User: The target is 4a-hydroxytetrahydrobiopterin dehydratase from a Nitrososphaerota archaeon: MKLSENQINEALKDLPGWTILDGKLHKTFTFVDFSTLFEFMYHVADSSQKLNHHPNMTSTWNTLTLDYDTWSLGHVISNHDMKAADAVENLYQEDDYADDNN

The starting design is an 84-residue minibinder: MTIADLVAAGRLREDNLMHVSTEQAKLLYDRMVELERRRARDGAEIVPMQELETGEIIVLVLRDDRIVDIYDLNGDPRTLPVAR

Where do they meet?

Advisor: The binder's first strand pairs with the backbone of target Met57 and Ser59, and the preceding loop meets target Trp61. Its second helix lies against a helical face of the target bearing Phe38, Met41, Tyr42 and Ala45, while its second strand reaches target Phe34 and Phe38. All structures and outcomes here are computed predictions, not measurements.

User: Binder Val20 pairs with target Met57 and touches Met41, while binder Pro48 rests on target Phe38. Is the V20L, P48V design tighter or looser than the start?

Advisor: Much looser, by prediction, so the start stays. No reliable pose emerges, and the old contacts don't explain why this pair fares so badly.

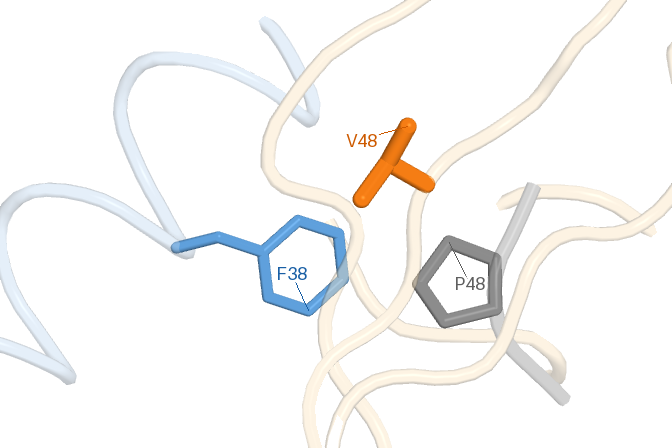
P48V is overlaid on the earlier pose beside target Phe38, with the old side chain gray, the new one orange and the target's residue blue. Throughout, dashed lines are the polar contacts of just the one model drawn; the text goes by what most predictions agree on, which may be fewer bonds.

User: Binder Leu17 touches target Thr60, and binder Met18 meets target Phe38 and Ser59. Binder Lys26 lies against target Tyr42 and Ala45, with a salt bridge to Asp46 and a hydrogen bond to Gln49. Does combining L17Q, M18W and K26R raise binding?

Advisor: It doesn't; it lowers predicted binding. Gln17 shifts to target Thr58, Trp18 keeps the backbone bond to target Ser59 but leaves Phe38, and Arg26 retains only target Tyr42. The lost packing and polar bonds may both contribute.

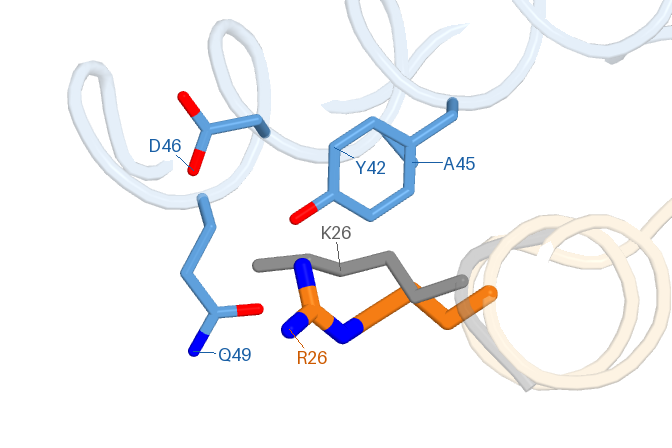
K26R is shown with target Tyr42, Ala45, Asp46 and Gln49.

User: Returning to binder Val20, on target Met41, and the salt-bridged Lys26, evaluate the effect of V20L with K26I.

Advisor: Predicted affinity increases, making this the best design so far. Leu20 keeps valine's contacts. Ile26 gives up both polar bonds but packs against target Tyr42, Ala45 and Gln49, and binder Asp15 now bonds backbone to backbone with target Trp61. A branched hydrocarbon plausibly suits the tyrosine and alanine patch, though the gain belongs to the pair.

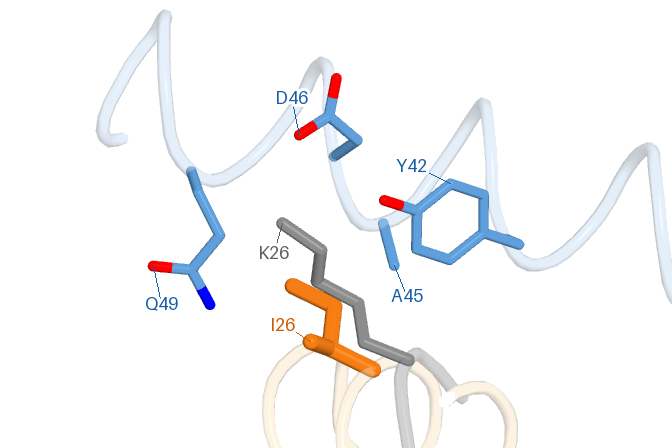
K26I appears beside target Tyr42, Ala45, Asp46 and Gln49.

User: In that design, Glu14 has a backbone hydrogen bond to target Trp61, Arg39 makes no lasting contact, and Pro48 now touches target Phe34. Gain, loss or no change from E14M, R39Y and P48V?

Advisor: A predicted gain, and all three carry forward. Met14 keeps the bond, Tyr39 still has no steady partner, and Val48 reaches both target Phe34 and Phe38. Binder Leu20 and Met32 also pick up target Phe38 and Phe34, respectively. Fuller coverage of these rings is a likely reason, though no substitution is isolated. Leu20 and Val48 fare badly together in the starting sequence, so their surroundings evidently matter.

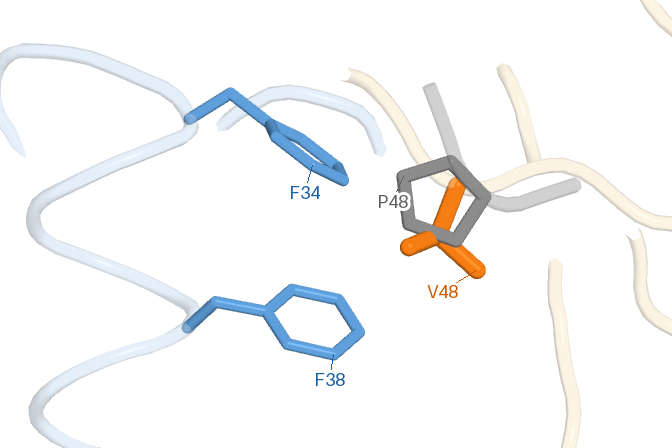
P48V is shown with target Phe34 and Phe38.

User: On the binder's second helix, Leu28 touches target Phe38, and Met32 touches both phenylalanines. Do L28V and M32W make it tighter or looser?

Advisor: Far looser in the prediction, with no dependable pose. Valine may fall short of the ring and favors helices less, while tryptophan may crowd the patch.

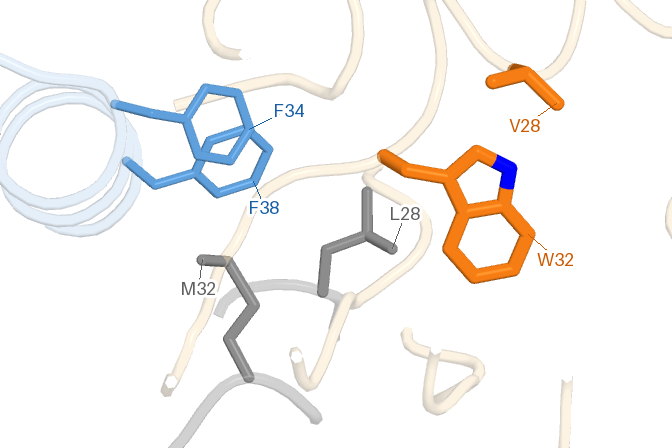
M32W and L28V are laid onto the earlier pose by target Phe34 and Phe38.

User: Binder Leu17 now touches target Thr58, and binder Tyr29 lies across target Phe38, Glu39 and Tyr42. Say whether L17Q with Y29F raises binding.

Advisor: It doesn't; computed binding falls. Both new residues keep the same partners, so the contacts leave this unexplained. Either the lost hydroxyl or the more polar loop residue could matter.

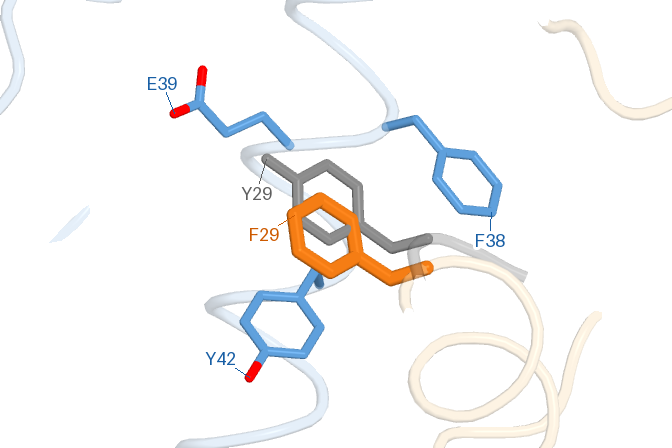
Y29F appears with target Phe38, Glu39 and Tyr42.

User: Binder Ala25 sits against target Met41, a helical turn from binder Tyr29 and its aromatic partners. How do A25R and Y29F affect affinity?

Advisor: Predicted affinity decreases sharply, and the binder has no convincing placement. A long, charged arginine probably fits poorly where a methyl group meets methionine, although A25R isn't tested alone.

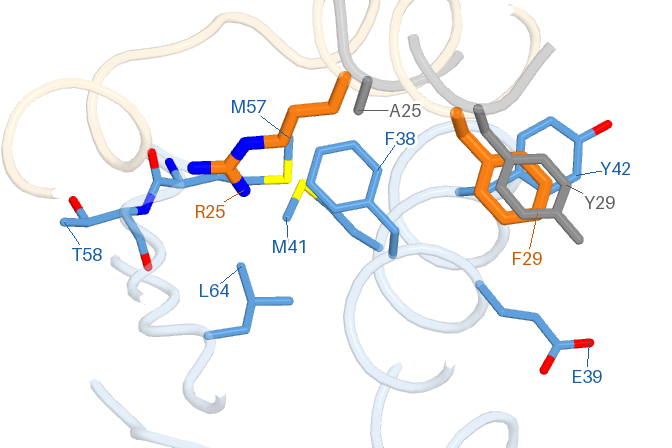
Y29F and A25R are overlaid on the earlier pose near target Phe38, Glu39, Met41, Tyr42 and Met57.

User: Binder Tyr29 leans on target Tyr42, which binder Asp30 only grazes. Gain, loss or no change from Y29M with D30E?

Advisor: A large predicted loss, with the pose uncertain. Since Asp30 is peripheral, the likelier cause is that flexible methionine cannot replace tyrosine's flat ring and hydroxyl.

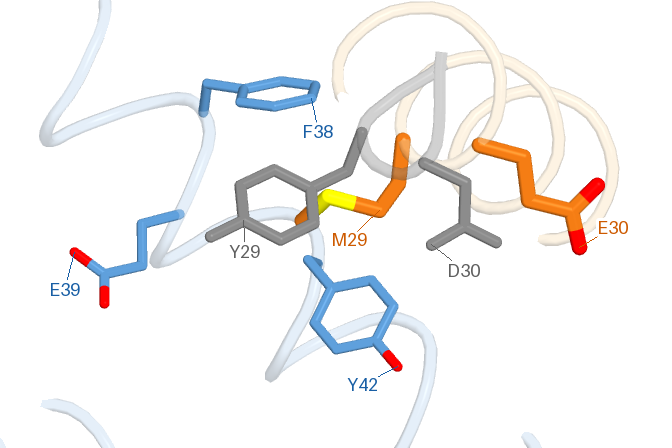
Y29M and D30E are shown with target Phe38, Glu39 and Tyr42.

User: Binder Leu20 contacts target Phe38 and Met41. Binder Thr22, early in the second helix, nestles among target Ala45, Pro55 and Met57 and hydrogen-bonds to His54. Is the L20Q, T22I design tighter or looser?

Advisor: It is expected to be much looser, and no trustworthy pose results. Glutamine would bring a polar amide into a greasy patch, and isoleucine lacks threonine's hydroxyl. Either could be responsible.

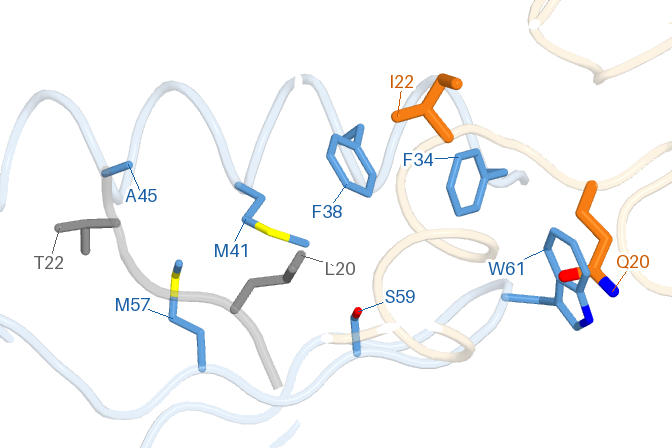
T22I and L20Q are laid onto the earlier pose near target Phe38, Met41, Ala45 and Met57.

User: Binder Ile3, in the first helix, touches target Trp61, whose backbone pairs with binder Asp15. Binder Glu36 brushes target Ser35. Do I3A, D15N and E36K raise binding?

Advisor: They don't; modelled binding drops steeply, leaving no clear pose. Alanine may uncover the tryptophan and asparagine may alter the loop's shape, but neither effect can be separated from the charge reversal at binder position 36.

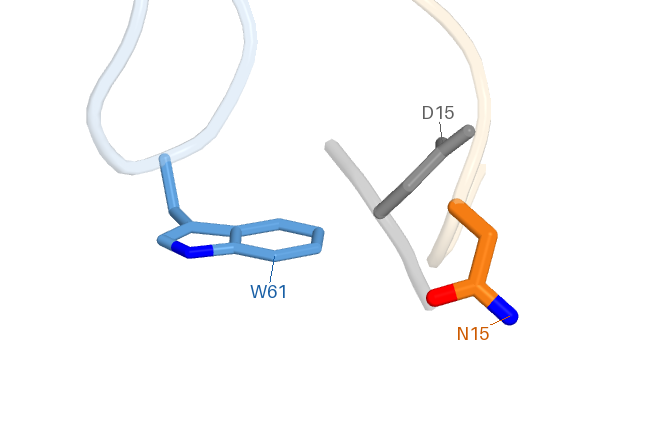
D15N appears beside target Trp61.

User: Binder His19 lightly contacts target Met57 and Thr58, while binder Tyr29 spans target Phe38, Glu39 and Tyr42. Evaluate H19F with Y29W.

Advisor: Computed affinity decreases greatly. Trp29 keeps tyrosine's partners, and Phe19 only skims target Met57. Elsewhere, binder Asp15, Leu20 and Thr22 lose their respective links to target Trp61, Phe38 and Pro55, suggesting that the bulkier rings disturb the wider fit.

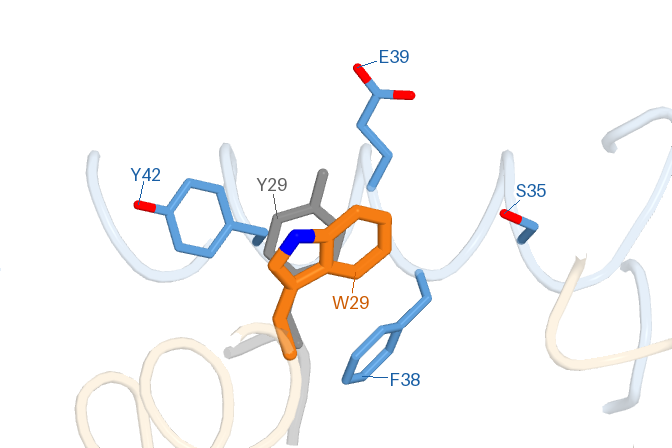
Y29W is shown with target Ser35, Phe38, Glu39 and Tyr42.

User: Binder Asp15 bonds to target Trp61, and binder Thr22 to target His54. Gain, loss or no change from D15Q with T22Y?

Advisor: A heavy predicted loss. The binder adopts a different pose, where Gln15 just reaches target Met57 and Thr58 and Tyr22 has no stable contact. Tyrosine is probably too large for threonine's niche, though the loop change may contribute.

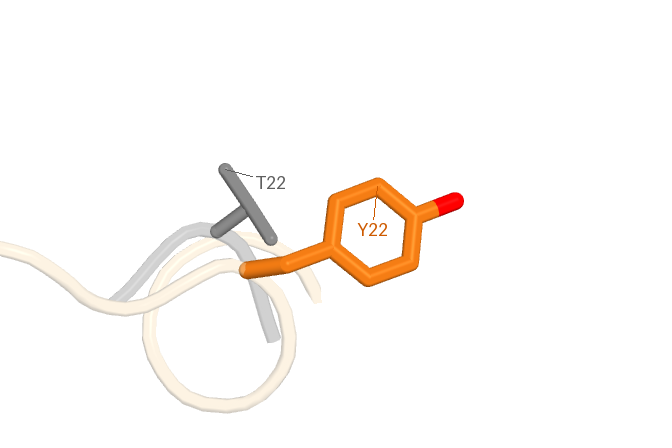
T22Y is shown with the old binder laid onto the new pose and no target residue close enough to draw.

User: Binder Leu20 and Tyr29 both touch target Phe38. Relative to the best design so far, is L20Y with Y29F tighter or looser?

Advisor: Far looser, as modelled. Tyr20 adds packing along target Met57, Thr58 and Ser59, plus a hydrogen bond to that serine. However, Phe29 leaves target Phe38, binder Thr22 leaves target Pro55, and the loop's bond to target Trp61 changes. Fitting the larger residue may displace its neighbors, so extra local contacts need not help.

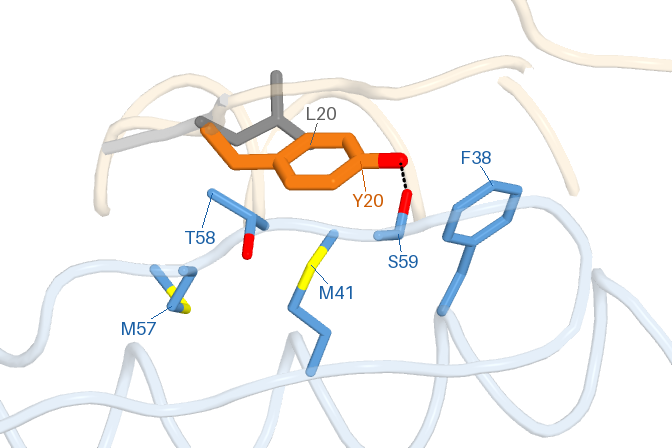
L20Y appears among target Phe38, Met41, Met57, Thr58 and Ser59.

User: Binder Tyr29 covers target Phe38 and Tyr42, and binder Glu36 sits at the edge of target Ser35. Say whether Y29T with E36D raises binding.

Advisor: It doesn't; predicted binding is much weaker, without a settled pose. Threonine probably cannot span the two rings, and both new residues are relatively poor helix formers.

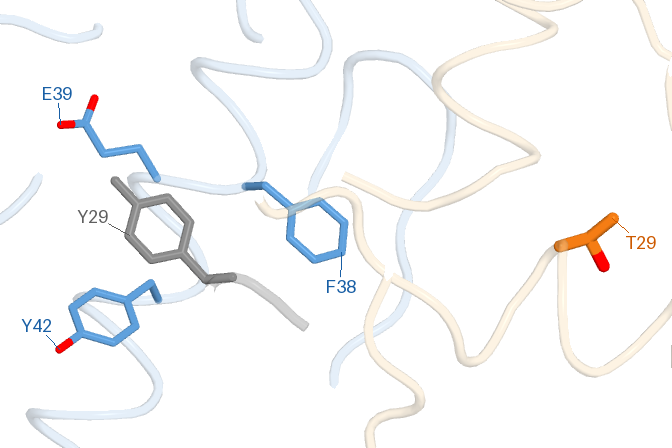
Y29T is overlaid on the earlier pose by target Phe38, Glu39 and Tyr42.

User: Binder Met18 pairs with the backbone of target Ser59, and binder Glu36 scarcely reaches target Ser35. What do M18L and E36R do to affinity?

Advisor: Predicted affinity increases, and this becomes the best design so far. Leu18 preserves the strand pairing and Arg36 hydrogen-bonds to target Ser35, although binder Leu17 loses target Thr58. Arginine's reach and hydrogen-bond donors may explain the gain, but leucine could share the credit.

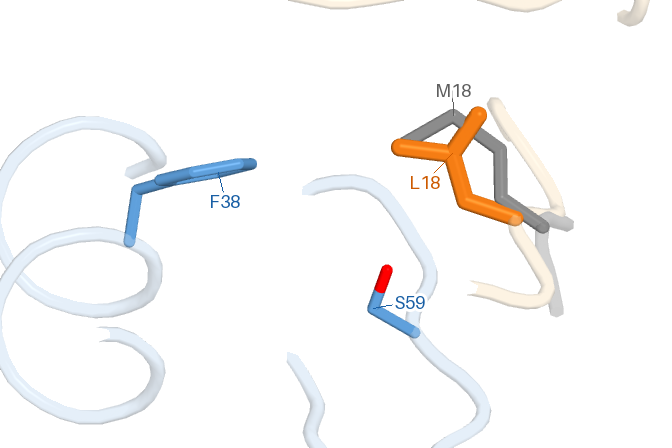
M18L is shown with target Phe38 and Ser59.

User: Binder Met14 bonds to target Trp61, binder Ala25 touches target Met41, and binder Tyr29 still meets target Phe38, Glu39 and Tyr42. Gain, loss or no change from M14G, A25Q and Y29I?

Advisor: A large computed loss, with no credible pose. Glycine may loosen the loop, glutamine may crowd the target's methionine, and isoleucine removes the aromatic ring. Their shares are unknown.

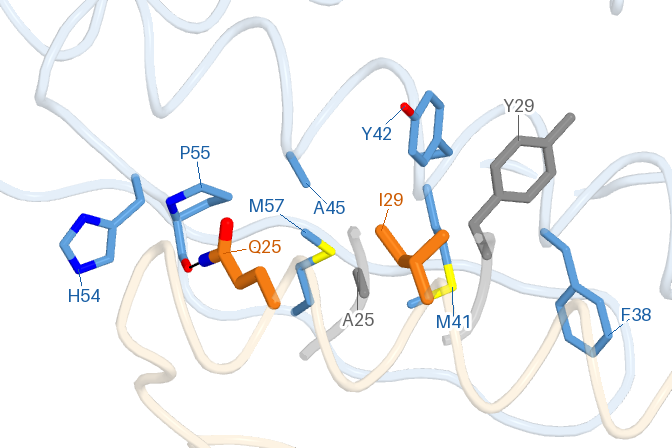
Y29I and A25Q appear near target Phe38, Met41, Tyr42, Ala45 and Met57.

User: Which design is best overall?

Advisor: The one carrying E14M, M18L, V20L, K26I, E36R, R39Y and P48V. It has a confidently modelled interface and is predicted to bind far better than the start.

Its sequence is: MTIADLVAAGRLRMDNLLHLSTEQAILLYDRMVELRRRYARDGAEIVVMQELETGEIIVLVLRDDRIVDIYDLNGDPRTLPVAR

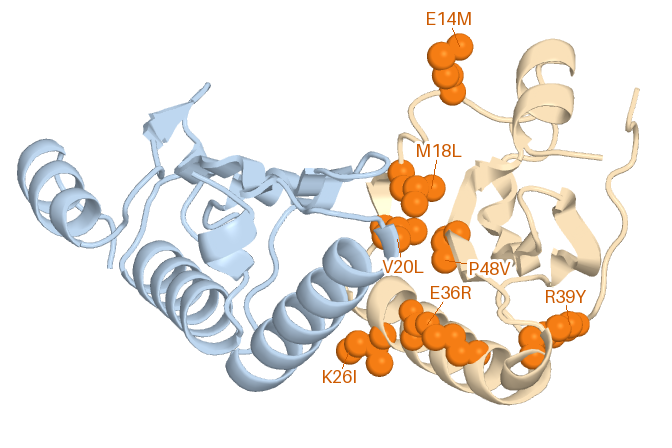
The whole final complex shows the target in pale blue and the binder in pale orange, with side chains that differ from the start as orange spheres.

User: What does this target want from a binder?

Advisor: The predictions favor backbone pairing flanked by medium-sized hydrophobic side chains. Binder Leu18 and Leu20 pair with target Ser59 and Met57, while binder Ile3 and loop residues 14 to 16 hold target Trp61. Binder Leu20, Leu28, Met32, Val47 and Val48 cover the patch formed by target Phe34, Phe38 and Met41.

Along the binder's second helix, they favor small, polar Thr22 bonding to target His54 and Gln49, tiny Ala25 against target Met41, and Ile26 and Tyr29 around target Tyr42. Binder Arg36 supplies a long donor for target Ser35. The salt bridge to target Asp46 appears dispensable.

They disfavor extra bulk at binder positions 22, 25 and 32, glutamine or tyrosine at 20, and every tested replacement of Asp15 or Tyr29. These substitutions all come in combinations, so each single-position preference remains an inference.